The target was a bacterial SnoaL-like domain-containing protein, and the binder was a nanobody (VHH), numbered here sequentially along its chain. All structures and outcomes below are computed predictions, and none has been tested by experiment.

Target sequence: MEKDALVKLAIEYFKKVDAGDASYLDLFSEEVDFFFPKFGRAMGKDSLVEFGNRIGSSLSSIWHDIDGFNITVSGNTVIVEGQEGGVMSDGTVWPDNKISTGRFCSVFEFTDHLISRMYVYVDPDFPSLDVARSSVLSGQQQA

Starting nanobody: DVQLQASGGGSVQAGGSLRLSCVASQNISDLNAVGWYRQVPGSQRERVALIFFNSILYAGSVEGRFTISRDNAKNSIYLQMNNLKPEDSAVYYCRAFKGEWYWGQGTQVTVSS

Structure prediction before any mutation:
Amino acid sequence: MEKDALVKLAIEYFKKVDAGDASYLDLFSEEVDFFFPKFGRAMGKDSLVEFGNRIGSSLSSIWHDIDGFNITVSGNTVIVEGQEGGVMSDGTVWPDNKISTGRFCSVFEFTDHLISRMYVYVDPDFPSLDVARSSVLSGQQQA
Amino acid sequence: DVQLQASGGGSVQAGGSLRLSCVASQNISDLNAVGWYRQVPGSQRERVALIFFNSILYAGSVEGRFTISRDNAKNSIYLQMNNLKPEDSAVYYCRAFKGEWYWGQGTQVTVSS
């Protein structure tokens, strides 16, 4: 089924990223529309190369809880909500159980079985540096 | 700053081979994106081959015919171009990412039919 194939492709992206397998670039169209908070929006596979270099230089590891994903499919769009975490190059671990939660949402759009749009919605403040401005809700449930 | 010096271009008949070389001004062993781009007059530069961490990305039009490699001891990036076609005629540029993108000067490749 078309929907199952698109979900498998979205999951393959996360698997390759977590494995440090840079061939994840092969999953994208040449003219991919990419967004990541604080990096902004950019077009083209070279923007992903730049992003991967900048973010990859700051990370020792990343993981996504693939079994826990909440996945919504609408046409050629796959929306993934989930949990991530990792270790930064300086040893900082997220989530840190303070204000860093590791919750994310990624929106994938597919054209000809390639990712033609990927918008990532995540708080990039992995080490909880923004604590002065924010705090966890009093009724917080740990995920 | 990374300074890149490309060489090895020239004229060749269709079916022939050329090897492009690019020498960097500094140690490139820690760079995770190095590659070759080409430009036909009136067009934007297109990626031909790129080493990105543990992966190599080739343009579909050159896959199987071109091979990118690097020699970190010589601070060099190479493009072996086999079975050249007239549509491969372009100015070829090497490129590397270190905090931002850097371009080498172009080297002309001309393939006659």

The site was mostly helical, covering target residues G20 to D26, nearby E30, and much of K45 to R54. It combined nonpolar side chains (A22, L25, V49) with acidic ones (D26, E30, D46, E50). In the starting model, binder R47 and R95 formed salt bridges with target D46, while CDR2 lay across the area around target A22 and V49. Each mutant was made from the parent sequence, meaning the best design up to that point, and compared with it.

## Mutant 1: A33V/N54R/S55A

Binder A33, in CDR1, only grazed target V49 and N53. In CDR2, N54 hydrogen-bonded to the backbone of target G20 and A22, and S55 rested against target A22 and S23. Taken as a set, A33V/N54R/S55A appeared to strongly disfavor predicted binding and was dropped. No reliable pose emerged, and the loss could not be assigned to any one mutation.

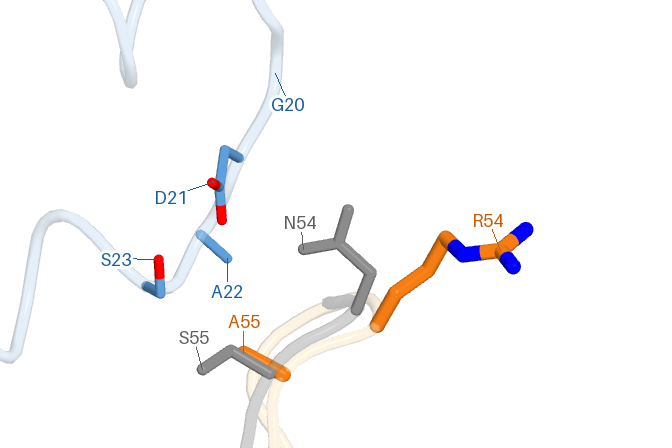
N54R/S55A near target G20, D21, A22 and S23, with old side chains in gray, new ones in orange and target residues in blue. Throughout, dashed lines are the polar contacts of just the one model drawn; the text follows the consensus of the predictions, so the two can differ.

## Mutant 2: N54S

This mutation shortened the binder side chain that bonded to the backbone of target G20 and A22. Per the model, N54S probably impaired recognition of the target, so the parent sequence stayed. Serine only brushed target G20, although binder S55 gained a hydrogen bond to the backbone of target S23. Serine may have been too small to fill the place of asparagine.

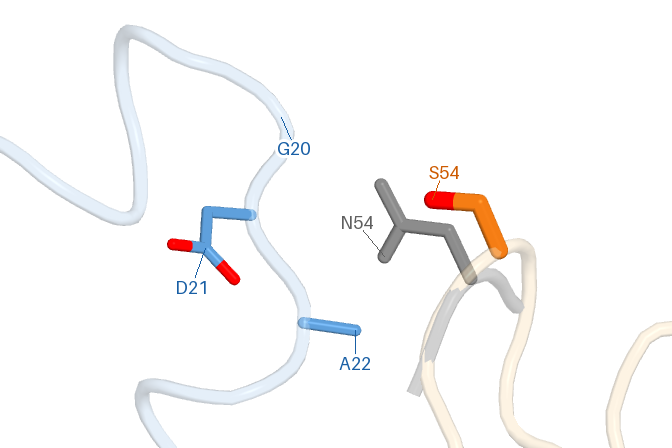
N54S beside target G20, D21 and A22.

## Mutant 3: S55H/F97Y/W101F

Binder S55 lay against target A22 and S23. In CDR3, F97 packed against target E50, N53 and R54, and W101 against target V49. Carrying S55H/F97Y/W101F, the binder was predicted to attach more firmly, and this became the parent sequence.

Binder H55 kept the serine's contacts and also reached target D26 with a hydrogen bond, a natural pairing of imidazole and carboxylate. Binder Y97 retained target E50 and N53 but not R54, F101 touched target V49 and E50, and L50 lost its packing against target V49. The new bond plausibly helped, but the mutations shared the credit.

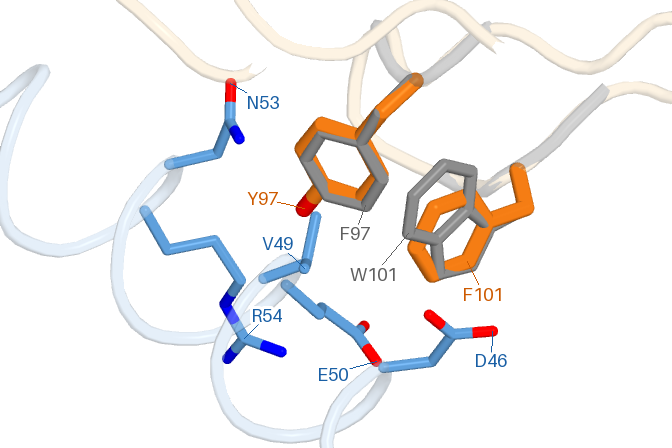
F97Y/W101F with target D46, V49, E50, N53 and R54.

## Mutant 4: Y97I

The ring of binder Y97 lay against target E50 and N53. Predicted affinity after Y97I stood below that of the parent sequence, and tyrosine was kept. Isoleucine touched target V49 and E50, and its backbone hydrogen-bonded to target N53. Neighboring contacts shifted: binder L50 and F52 gained packing, while F53 lost target G52 and F101 lost target V49. A flat ring probably suited this helix face better than a branched chain.

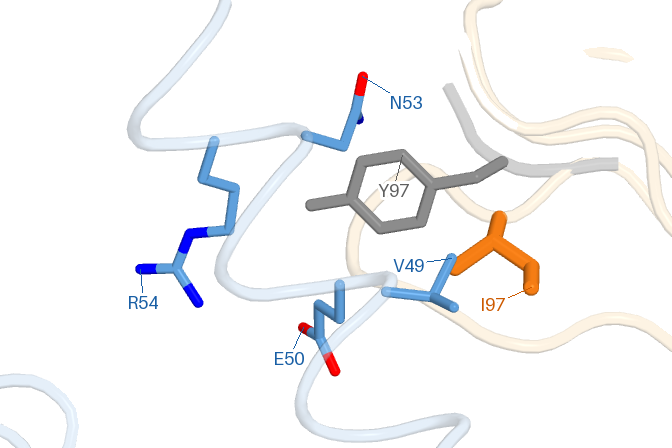
Y97I against target V49, E50, N53 and R54.

## Mutant 5: A33W

The methyl group of binder A33 sat at the margin of target V49 and N53. In terms of predicted binding, A33W was a large step backward from the parent sequence and was discarded. The model could not place the binder with confidence. The indole probably needed far more room than was available beside the target helix.

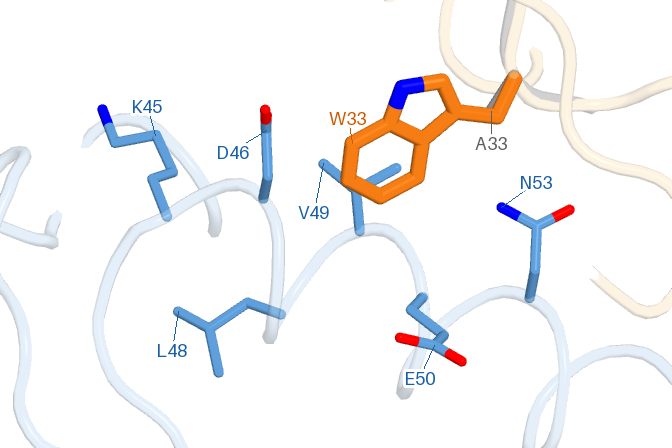
A33W laid onto the earlier design's pose, near target K45, D46, L48, V49, E50 and N53.

## Mutant 6: N54L

Leucine replaced the binder asparagine that bonded to the backbone of target G20 and A22. The binder with N54L was predicted to roughly match the parent sequence, which was retained. L54 made no consistent contact with the target, while binder F53 picked up target A22. The hydrogen bonds therefore seemed dispensable. Leucine is closer to asparagine in size than serine is, which might matter for the loop's shape, but the contacts did not settle why the two replacements differed.

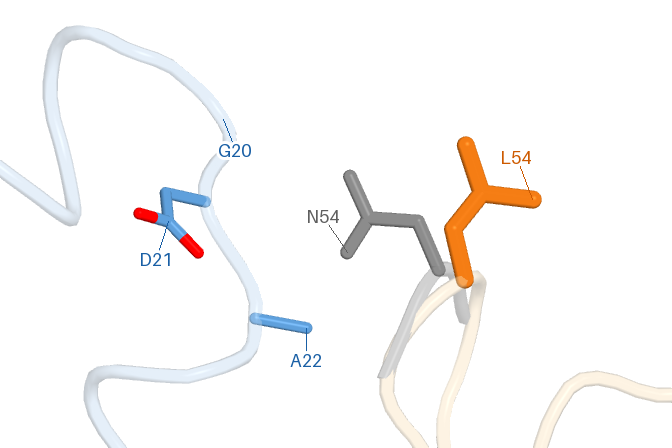
N54L near target G20, D21 and A22.

## Mutant 7: F52Y

Binder F52, in CDR2, nestled among target A22, Y24, L25 and V49. Taken on its own, F52Y appeared to favor binding in the model, and it was carried forward. Tyrosine preserved that packing and added a hydrogen bond to target Y24. The likely benefit was a polar anchor gained without giving up the ring's fit in a largely nonpolar patch.

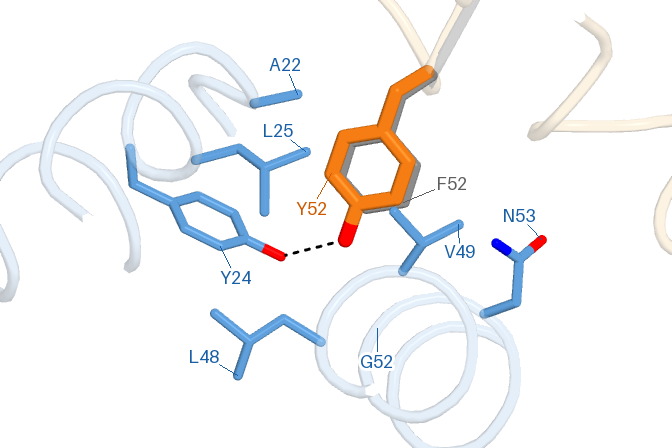
F52Y among target A22, Y24, L25, L48, V49, G52 and N53.

## Mutant 8: Y52L

Binder Y52 now covered target A22, Y24, L25 and V49 and bonded to Y24. Per the model, Y52L probably impaired recognition severely, and it was not kept. No dependable pose was found. Since phenylalanine had served here without a hydroxyl, the loss suggested that the patch needed the reach and flat face of a ring, beyond hydrophobicity alone.

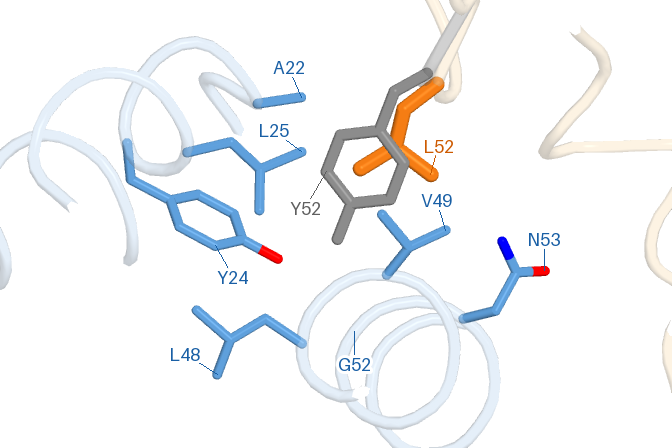
Y52L with target A22, Y24, L25, L48, V49, G52 and N53.

## Mutant 9: Y52A

The same binder tyrosine, with its packing and its bond to target Y24, was cut back to a methyl group. Carrying Y52A, the binder was expected to attach far less firmly, so the parent sequence stood. Alanine reached only target V49. Binder L50, F53 and L57 gained contacts with target V49, A22 and K45, respectively, but these apparently could not replace the ring.

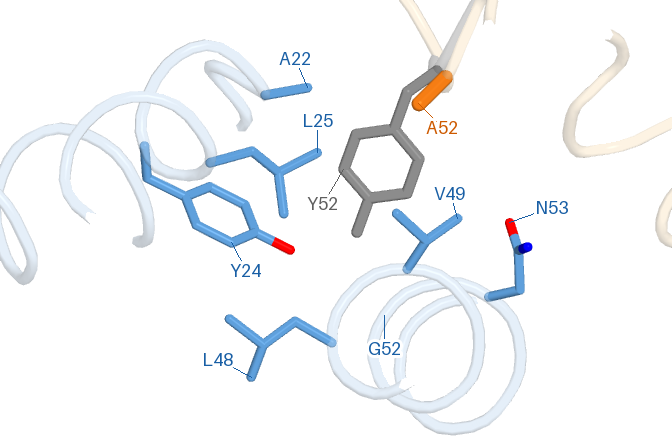
Y52A facing target A22, Y24, L25, L48, V49, G52 and N53.

## Mutant 10: Y52G

Glycine removed the whole binder side chain lying between target A22, Y24, L25 and V49. Computed affinity after Y52G stood far below that of the parent sequence, and tyrosine remained. The complex had no well-defined arrangement. The patch was presumably left unfilled, and glycine may also have loosened CDR2.

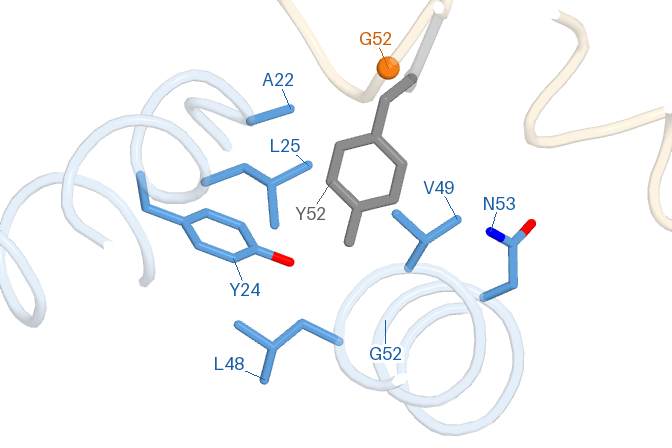
Y52G superposed on the earlier design's pose, with target A22, Y24, L25, L48, V49, G52 and N53.

## Mutant 11: N32Q

Binder N32, in CDR1, made only glancing contact with target N53, and glutamine lengthened it by a methylene. In terms of predicted binding, N32Q was a major step backward and was set aside. Q32 packed against target N53, while binder L57 lost target L25. The longer side chain may have nudged the binder out of position, but these modest changes did not explain so large a loss.

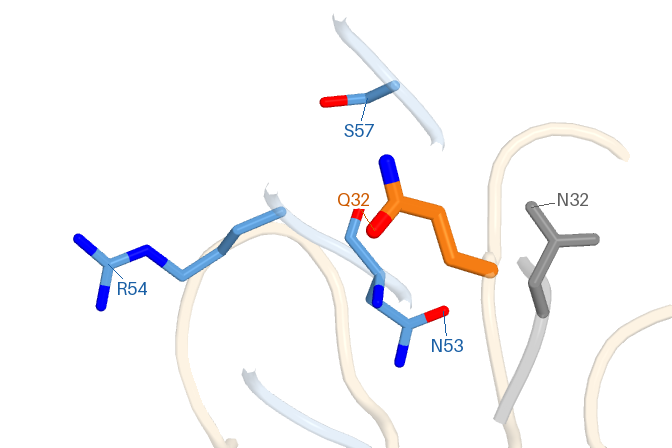
N32Q near target N53, R54 and S57.

## Mutant 12: N32D/A33L/L57P

Binder N32 and A33 both skimmed target N53, A33 also skimmed target V49, and binder L57, in CDR2, rested on target L25. The binder with N32D/A33L/L57P was predicted to underperform the parent sequence badly and was dropped. It gave no trustworthy pose. Added charge at 32, bulk at 33 and proline's backbone constraint at 57 were all possible causes that could not be separated.

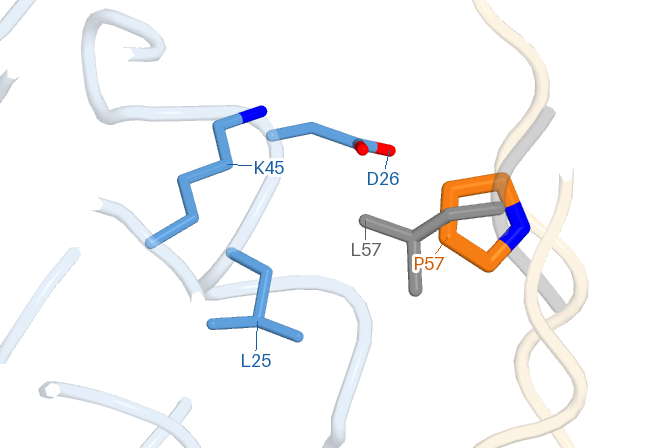
L57P beside target L25, D26 and K45.

## Mutant 13: L50N/Y52L/Y97F

Binder L50, in CDR2, lightly touched target L25 and V49. Binder Y52 filled the patch around target Y24, and Y97 lay on target E50 and N53. Taken together, L50N/Y52L/Y97F appeared to disfavor modelled binding heavily, and the parent sequence was unchanged. No convincing pose formed. Y52L alone had produced a similar result, so little could be learned about the other mutations.

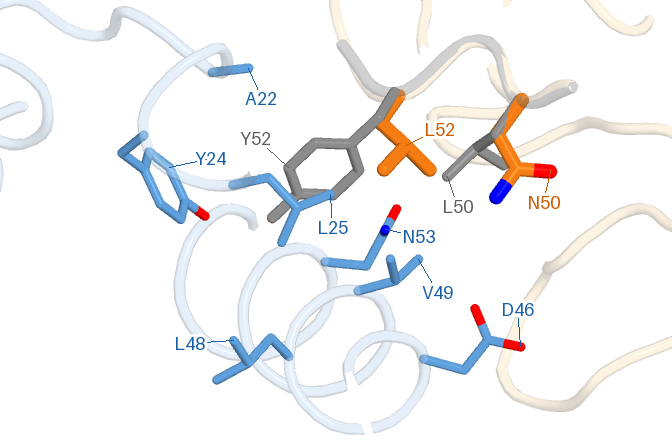
L50N/Y52L placed on the earlier design's pose, with target A22, Y24, L25, D46, L48, V49 and N53.

## Mutant 14: A33M

A long, flexible side chain replaced the binder alanine bordering target V49 and N53. Per the model, A33M probably impaired recognition, and it was not adopted. Methionine packed against target V49, and the loss was milder than with tryptophan. This was consistent with a tight space that a flexible chain could enter only at some cost.

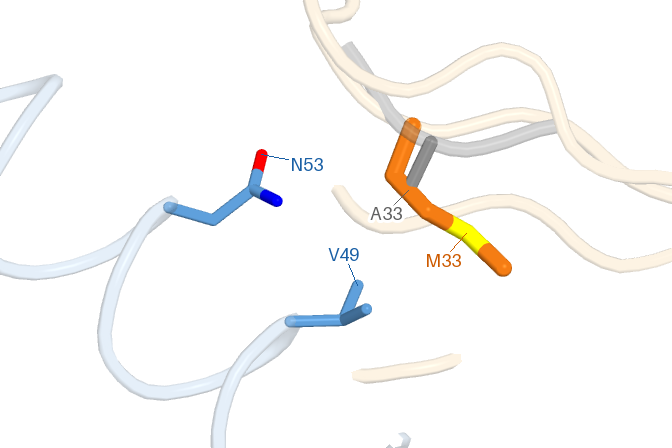
A33M next to target V49 and N53.

## Mutant 15: N32S/Y52W/N54L

Binder N32 grazed target N53, Y52 packed around and bonded to target Y24, and N54 bonded to the backbone of target G20 and A22. Carrying N32S/Y52W/N54L, the binder was predicted to attach much less firmly, and the mutant was discarded.

Binder S32 and W52 both hydrogen-bonded to target N53. W52 kept the tyrosine's packing and added target G52, but lacked the bond to target Y24, and L54 had no stable contact. Binder F53 lost target G52 and N53, and R47 lost its packing on target K45. The indole may have crowded out binder F53. N54L had been about neutral earlier, which pointed toward N32S or Y52W without distinguishing them.

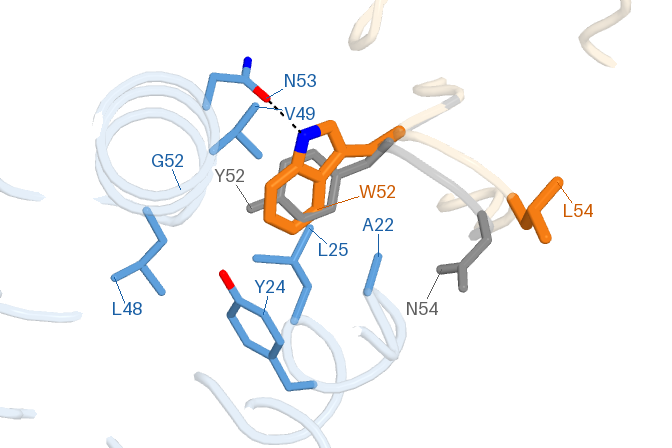
Y52W/N54L with target A22, Y24, L25, L48, V49, G52 and N53.

## Mutant 16: F53G

Binder F53, in CDR2, lay over target G52 and N53. Predicted affinity after F53G stood far below that of the parent sequence, so phenylalanine stayed. The binder's placement became uncertain. A glycine in a helix, like target G52, leaves a shallow surface that a ring can cover. Losing that cover, perhaps along with some loop rigidity, was the likely cause.

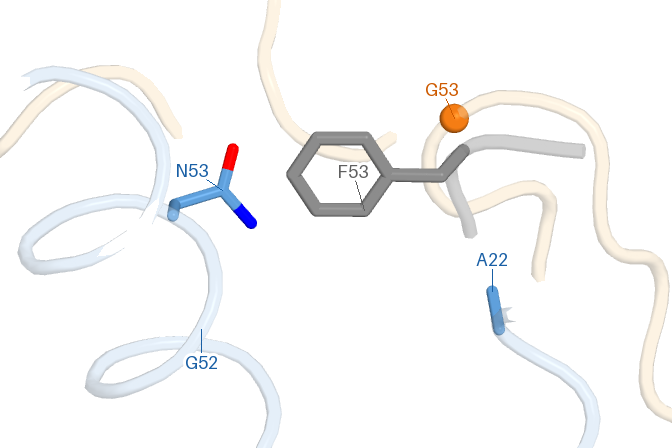
F53G overlaid on the earlier design's pose, near target A22, G52 and N53.

## Mutant 17: H55G

Binder H55 touched target A22, S23 and D26 and hydrogen-bonded to D26. In terms of computed binding, H55G was a step backward, and histidine was retained. Glycine kept only a faint contact with target A22. This supported a real contribution from histidine, though it did not separate the effects of packing, hydrogen bonding and loop flexibility.

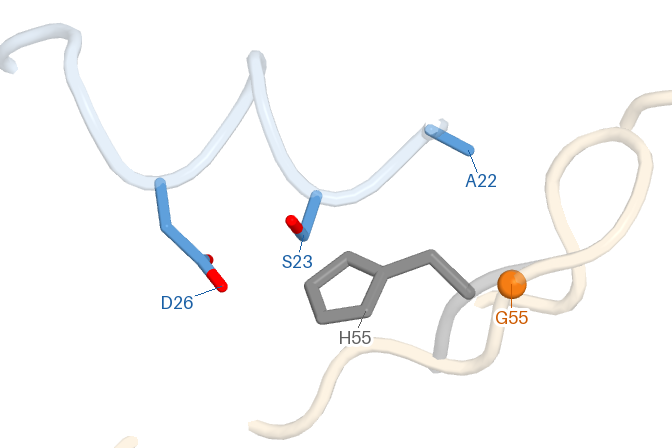
H55G beside target A22, S23 and D26.

## Mutant 18: A33T

Threonine put a short polar side chain where binder A33 had just reached target V49 and N53. The binder with A33T was predicted to outbind the parent sequence and replaced it. T33 hydrogen-bonded to target N53. Elsewhere, binder Y97 lost target E50, and binder R47 came close to the like-charged target K45. Threonine was probably compact enough to fit while offering the target's amide a partner that alanine, methionine and tryptophan had not provided.

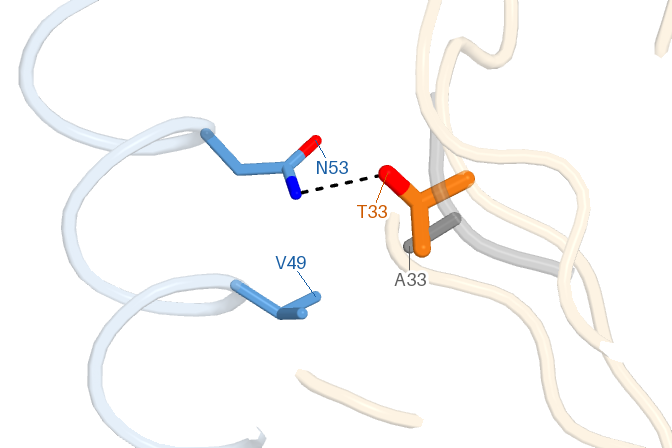
A33T with target V49 and N53.

## Final design

The best design carried A33T/F52Y/S55H/F97Y/W101F. Its predicted binding was far better than that of the starting nanobody, and its interface was modelled with confidence.

Final sequence: DVQLQASGGGSVQAGGSLRLSCVASQNISDLNTVGWYRQVPGSQRERVALIYFNHILYAGSVEGRFTISRDNAKNSIYLQMNNLKPEDSAVYYCRAYKGEFYWGQGTQVTVSS

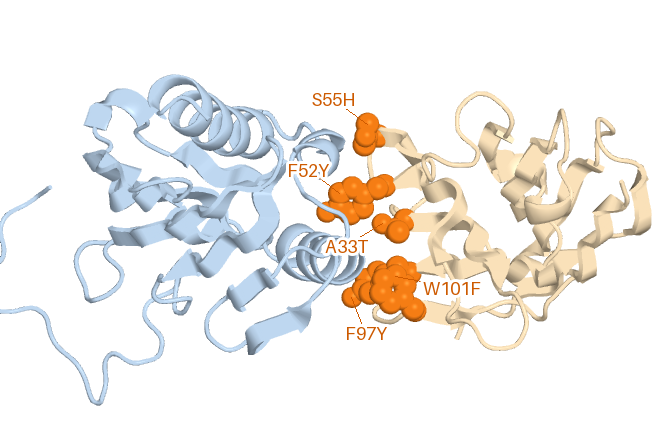
The whole final complex, with the target in pale blue, the binder in pale orange and side chains that differ from the start as orange spheres.

## What the predictions favored

The predictions favored neighboring aromatic rings in CDR2: tyrosine at binder position 52, filling the target's A22, Y24, L25 and V49 patch and bonding to Y24, and phenylalanine at 53, covering target G52 and N53. Around these, they favored a small hydrogen-bonding threonine at binder position 33 for target N53, histidine at 55 for target D26, and a ring at 97 against target N53. Binder position 54 accepted asparagine or leucine.

Binder Y37, R47 and R95 engaged target D46 in both the starting and final models, with R47 also pairing with target E30, but they were never mutated. Binder L57 and F101 supplied packing on target L25 and V49, and neither was tested alone.

The changes to avoid, according to the predictions, were removing the ring at binder position 52, 53 or 97, placing a long or bulky side chain at 33, lengthening N32 to glutamine, and shrinking 54 to serine or 55 to glycine. Extra contact did not by itself improve predicted binding. The single mutations that helped each added a hydroxyl and a hydrogen bond with little extra bulk.